The target was a DUF3850 domain-containing protein from Syntrophaceae.

Target sequence, possibly a single domain: MRHELKTDGDVFQAVLDGRKTYELRFDDRDYKIDDELLLREVKYTGEEMRNGKPLVYTGSAILVRVTHILRGPAYGLMEGWVIMSIIRAVKDSQE

Starting nanobody binder, numbered sequentially along the chain: QVQLVETGGGLVQAGGSLRLSCAASGNIDSDIILGWFRQAPGKQRELVAAIKYDGSPFYADSVKGRFTISRDNTKGSVYLQMNSLKPEDTAVYYCAAFDRSWSPGALDYWGRGTQVTVSS

All structures and changes in binding were computed, not measured.

Modeling suggested that, upon R100K+L107I in CDR3, the binder lost affinity for the target. R100 had formed a salt bridge with target D28 and a backbone hydrogen bond to R25, while L107 had no steady contact. The candidate could not be placed reliably, so its contacts offered no explanation.

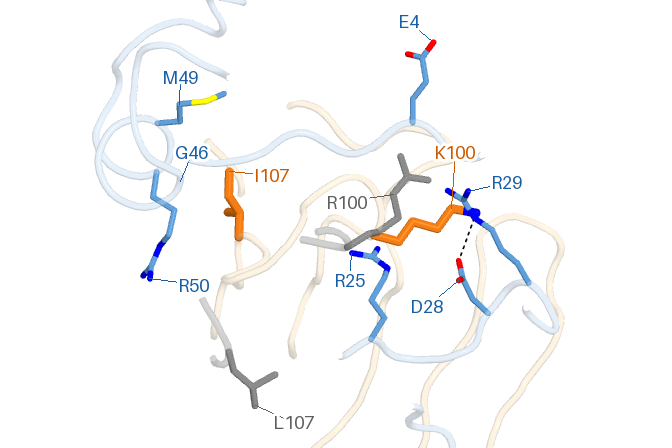
R100K+L107I near target R25, D28, R29 and R50, with old side chains gray, new ones orange and target residues blue. Dashes in these pictures mark polar contacts in a single prediction; the discussion ignores those that don't recur across predictions.

Following F98W in CDR3, the target was predicted to be bound better than by the starting design. Both side chains packed against target F26 and W81, but the larger indole probably covered this aromatic patch more fully. Binder S101 also gained hydrogen bonds to target R25 and R29, while R100 lost its bond to R25. This candidate became the template.

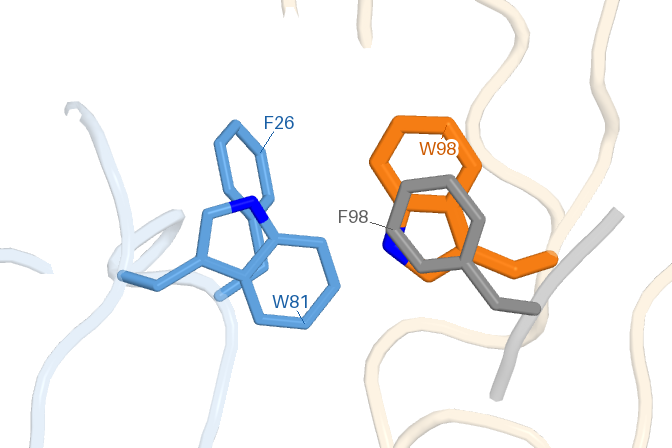
F98W beside target F26 and W81.

Against the template, K52N+A106Y likely tied on binding. In CDR2, N52 still hydrogen-bonded to target D28, whose backbone K52 had engaged. In CDR3, Y106 kept its backbone bond to target R50 and added packing on V11, without net benefit for the pair. The template was unchanged.

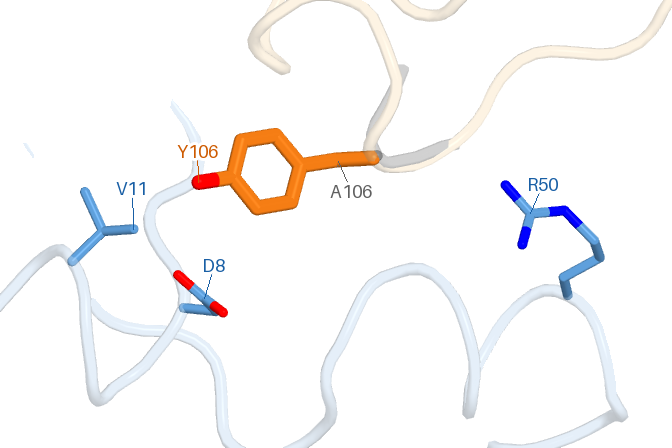
A106Y with target D8, V11 and R50.

Modeling suggested that, upon S101D+A106Y, the binder gained considerable affinity. D101 kept the serine's backbone bonds to target K6 and R25, added packing on L5, and formed salt bridges with K6 and R29. Y106 simply retained the backbone bond to target R50. A carboxylate between two basic residues was the likeliest explanation, although neither mutation was tested alone. Both entered the template.

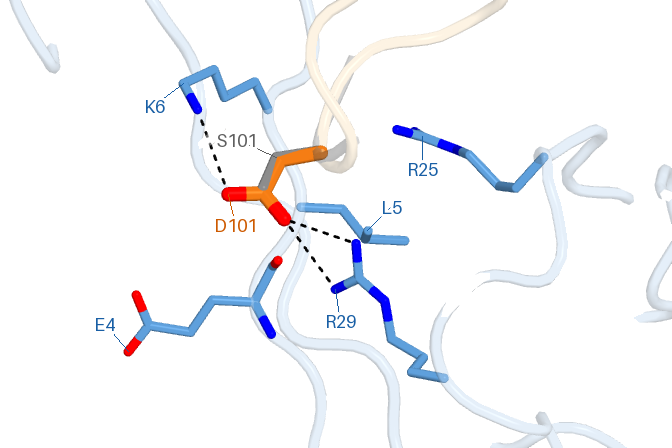
S101D among target L5, K6, R25 and R29.

Following R100E+L107F, the target was predicted to be bound far worse than by the template. E100 replaced the salt bridge to target D28 with a presumably repulsive pairing of negative charges. L107 had by then packed on target M49 and R50, whereas F107 only grazed R50. Either loss could have contributed.

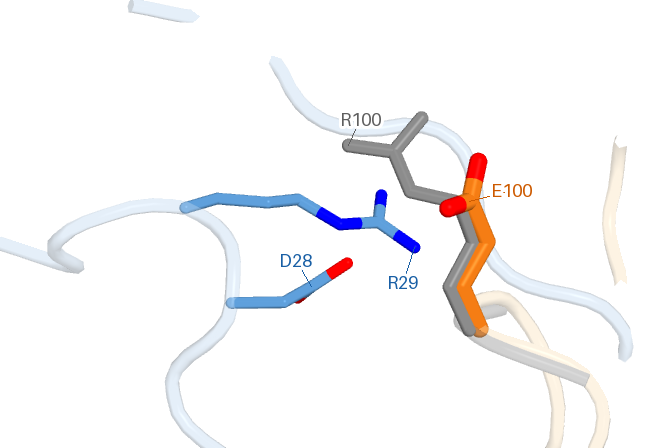
R100E beside target D28 and R29.

Against the template, W102Y+P104Y in CDR3 likely won on binding. Y102 kept packing on target K6 and D8, exchanged T7 and V42 for G46 and M49, and hydrogen-bonded to D8. Y104 extended the proline's contacts with target L24 and W81 to M78. The new polar bond and broader hydrophobic coverage may both have helped, and the pair joined the template.

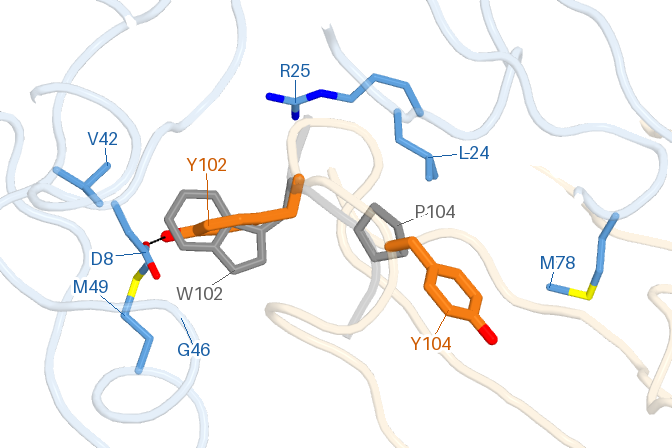
W102Y+P104Y with target D8, L24, M49 and M78.

Modeling suggested that, upon D101L, the binder lost much of its affinity. Leucine preserved the backbone bonds to target K6 and R25 but lost both salt bridges and the L5 contact. This single mutation indicated that the aspartate side chain mattered, probably because it offset the surrounding positive charge.

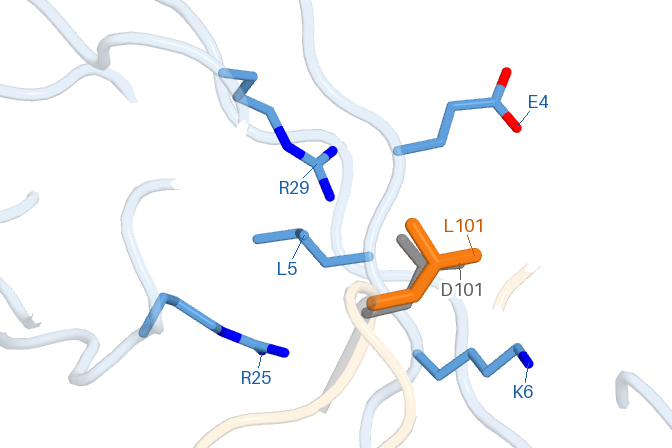
D101L among target L5, K6, R25 and R29.

Following Y104D+Y109H, predicted binding was far weaker than the template's. D104 left the hydrophobic patch of target L24, M78 and W81, forming a salt bridge with K20 but lying near the like-charged E23. At the end of CDR3, H109 scarcely reached target R50, on which tyrosine had packed. The new ion pair apparently could not repay the lost packing.

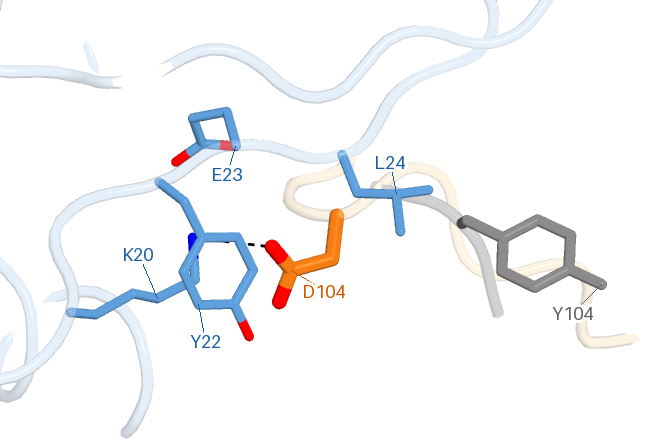
Y104D near target K20, E23 and L24, with the old binder laid onto the new pose.

Against the template, Y106R+D108W in CDR3 likely tied on binding. R106 gave up target V11 but formed salt bridges with D8 and D10. W108 lost the aspartate's salt bridge and backbone bond to target R50 and packed on W81 instead. Gains and losses may have canceled, and the template was retained.

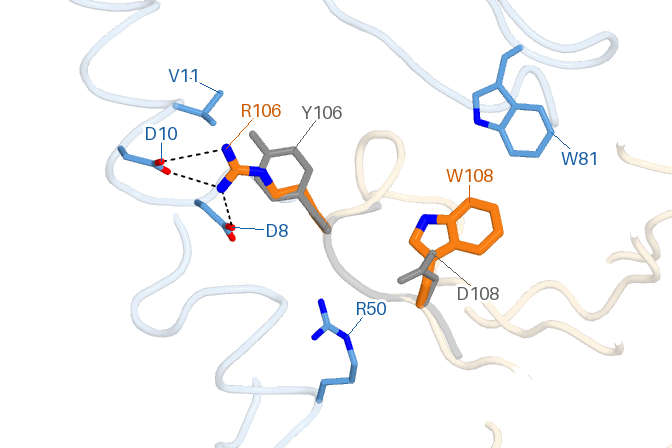
Y106R+D108W with target D8, D10, R50 and W81.

Modeling suggested that, upon D101E, the binder lost affinity. Glutamate kept the salt bridge with target K6, but lost R29 and L5 and approached the negatively charged E4. Charge alone thus seemed insufficient, as the extra methylene probably carried the carboxylate out of position.

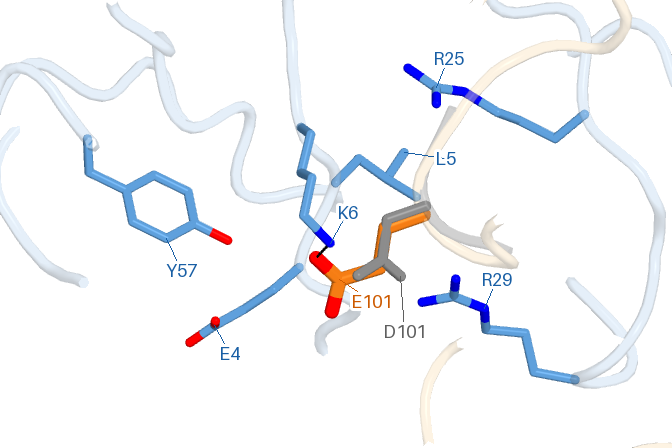
D101E among target E4, L5, K6 and R29.

Following D99N+Y109W in CDR3, the target was predicted to be bound worse than by the template. D99 had packed on target K6 and formed a salt bridge with it, whereas neutral N99 made little contact. W109 still packed on target R50, so the missing charge was the more plausible cause.

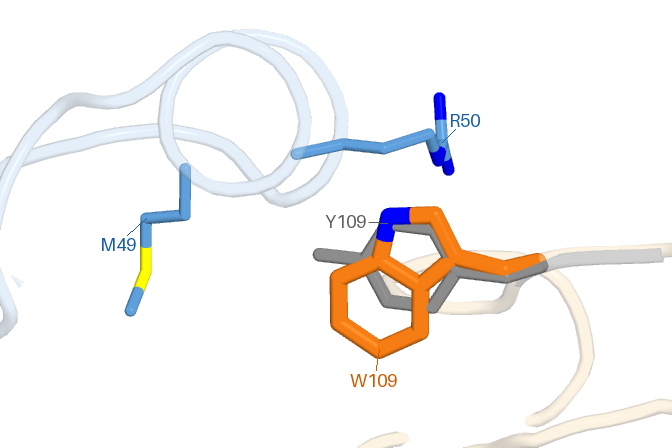
Y109W beside target M49 and R50.

Against the template, D101N+Y102W likely lost on binding. N101 hydrogen-bonded to target R29 and kept the backbone bond to K6, but could form neither salt bridge. W102 regained target T7 and V42 while losing the hydrogen bond to D8. The result was consistent with a preference for aspartate and tyrosine, without separating their effects.

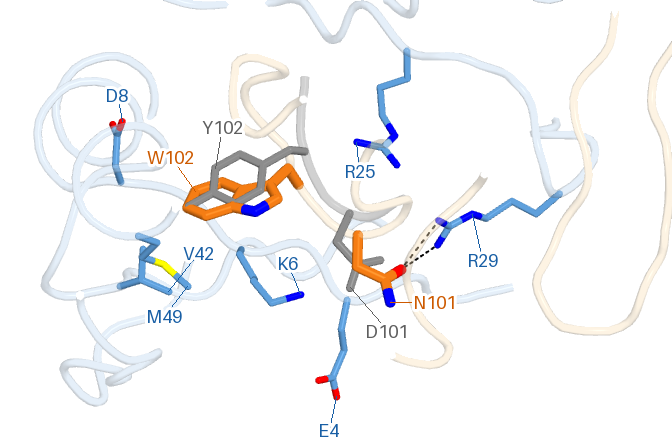
D101N+Y102W with target K6, D8, R29 and V42.

Modeling suggested that, upon A50L+Y59K in CDR2, the binder lost substantial affinity. Position 59 remained marginal to target E79, and L50 packed on target F26 as alanine had. However, binder I33 and L47 lost contact with F26, and K52 lost its bond to the target D28 backbone. The bulkier leucine may have crowded its neighbors away.

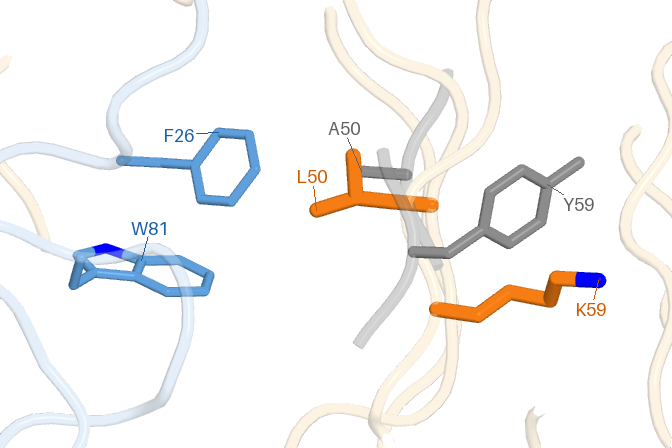
A50L+Y59K with target F26 and W81.

Following D31S+R100G, predicted binding was weaker than the template's. In CDR1, S31 lost the aspartate's salt bridge with target K6. G100 made backbone bonds to target R25 and R29 but had no side chain to engage D28. New hydrogen bonds from binder Y102 and S103 apparently did not make up for the lost ion pairs.

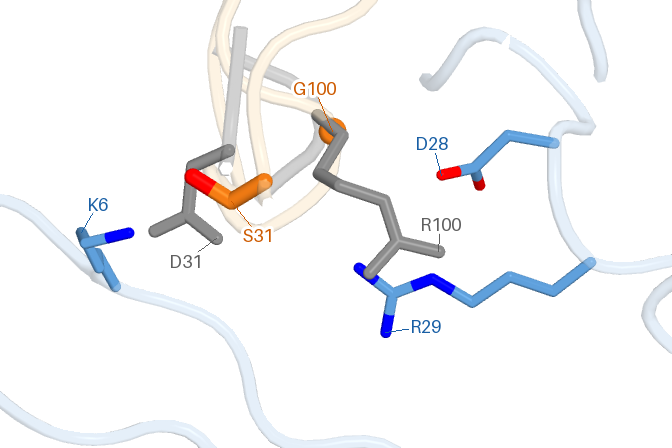
D31S+R100G with target K6, D28 and R29.

Against the template, F58L+L107P likely lost on binding by a wide margin. In CDR2, L58 kept target F26 but no longer reached E79 or G80. P107 moved from target G46, M49 and R50 to W81, and binder I33 and L47 lost contact with F26. A smaller side chain and a constrained CDR3 backbone may together have disturbed the fit.

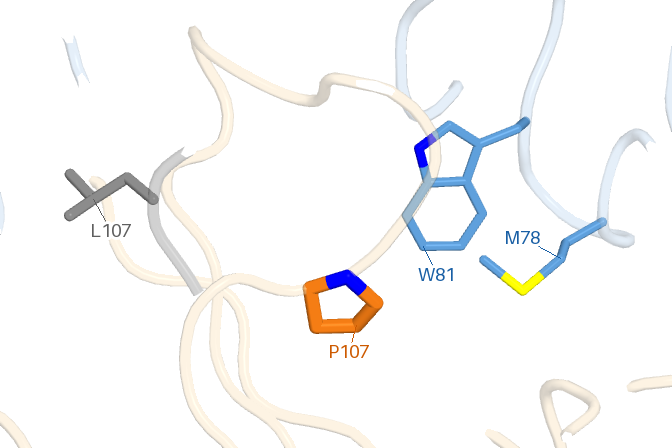
L107P near target M78 and W81, with the old binder laid onto the new pose.

Modeling suggested that, upon D99Y+Y102D, the binder's affinity fell sharply. Y99 packed on target R50 instead of pairing with K6. D102 formed a salt bridge with target R50 but gave up the tyrosine's packing and its bond to D8. Binder D101 also lost its backbone bond to K6, suggesting that the loop's hold on this residue had loosened.

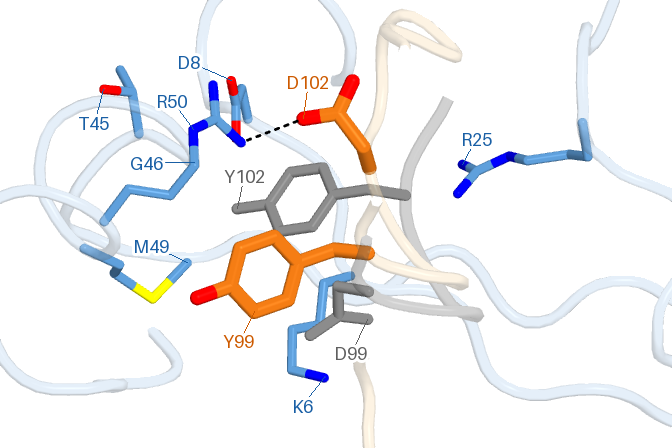
D99Y+Y102D with target K6, D8, M49 and R50.

Following Y104F+Y109F, the target was predicted to be bound about as well as by the template. F104 kept target M78 and W81, though not L24, and F109 still packed on target R50. The rings therefore seemed to matter more than their hydroxyl groups. The template was unchanged.

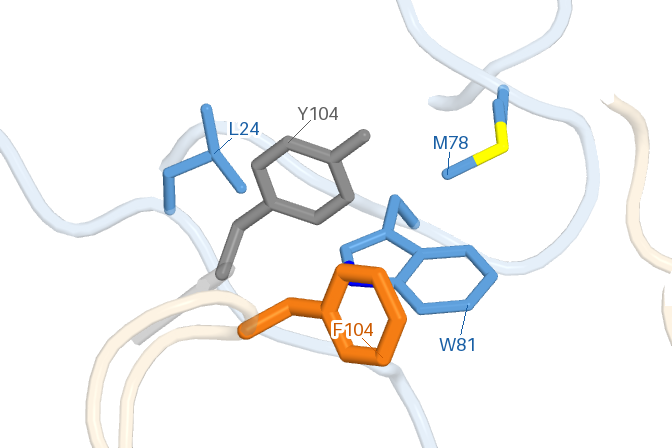
Y104F beside target L24, M78 and W81.

The best design overall carried F98W+S101D+W102Y+P104Y+A106Y, all in CDR3. It had a confidently modeled interface and was predicted to bind far better than the starting design.

Final binder sequence: QVQLVETGGGLVQAGGSLRLSCAASGNIDSDIILGWFRQAPGKQRELVAAIKYDGSPFYADSVKGRFTISRDNTKGSVYLQMNSLKPEDTAVYYCAAWDRDYSYGYLDYWGRGTQVTVSS

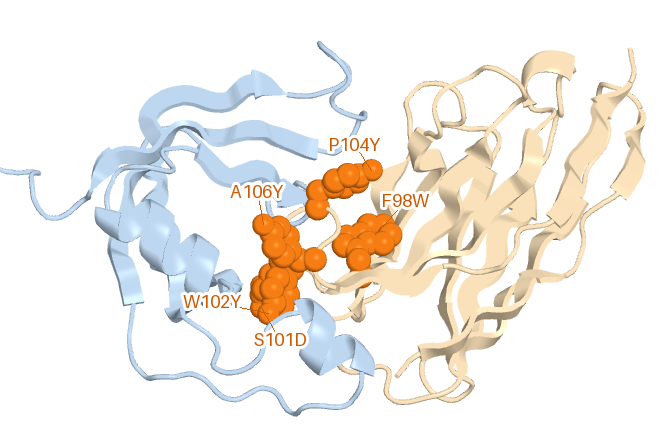
The final complex, with the target pale blue, the binder pale orange and side chains differing from the start shown as orange spheres.

Overall, the predictions favored a binder that surrounded target K6 with acidic side chains. The clearest preference was for aspartate at binder position 101, which also reached target R29, with D31 and D99 probably assisting. They also favored aromatic coverage of the target's hydrophobic surface: tryptophan at 98 against F26 and W81, tyrosine or phenylalanine at 104 against M78 and W81, and probably F58 beside a small residue at 50. Evidence from paired mutations supported binder R100 opposite target D28, Y102 at D8, and L107 and a six-membered aromatic ring at 109 against R50. Positions 52, 106 and 108 appeared more tolerant.

The predictions disfavored neutral or longer replacements for D101 and, less certainly, loss of the charge at 31 or 99, acidic residues at 100, 102 or 104, added bulk at 50, and proline at 107.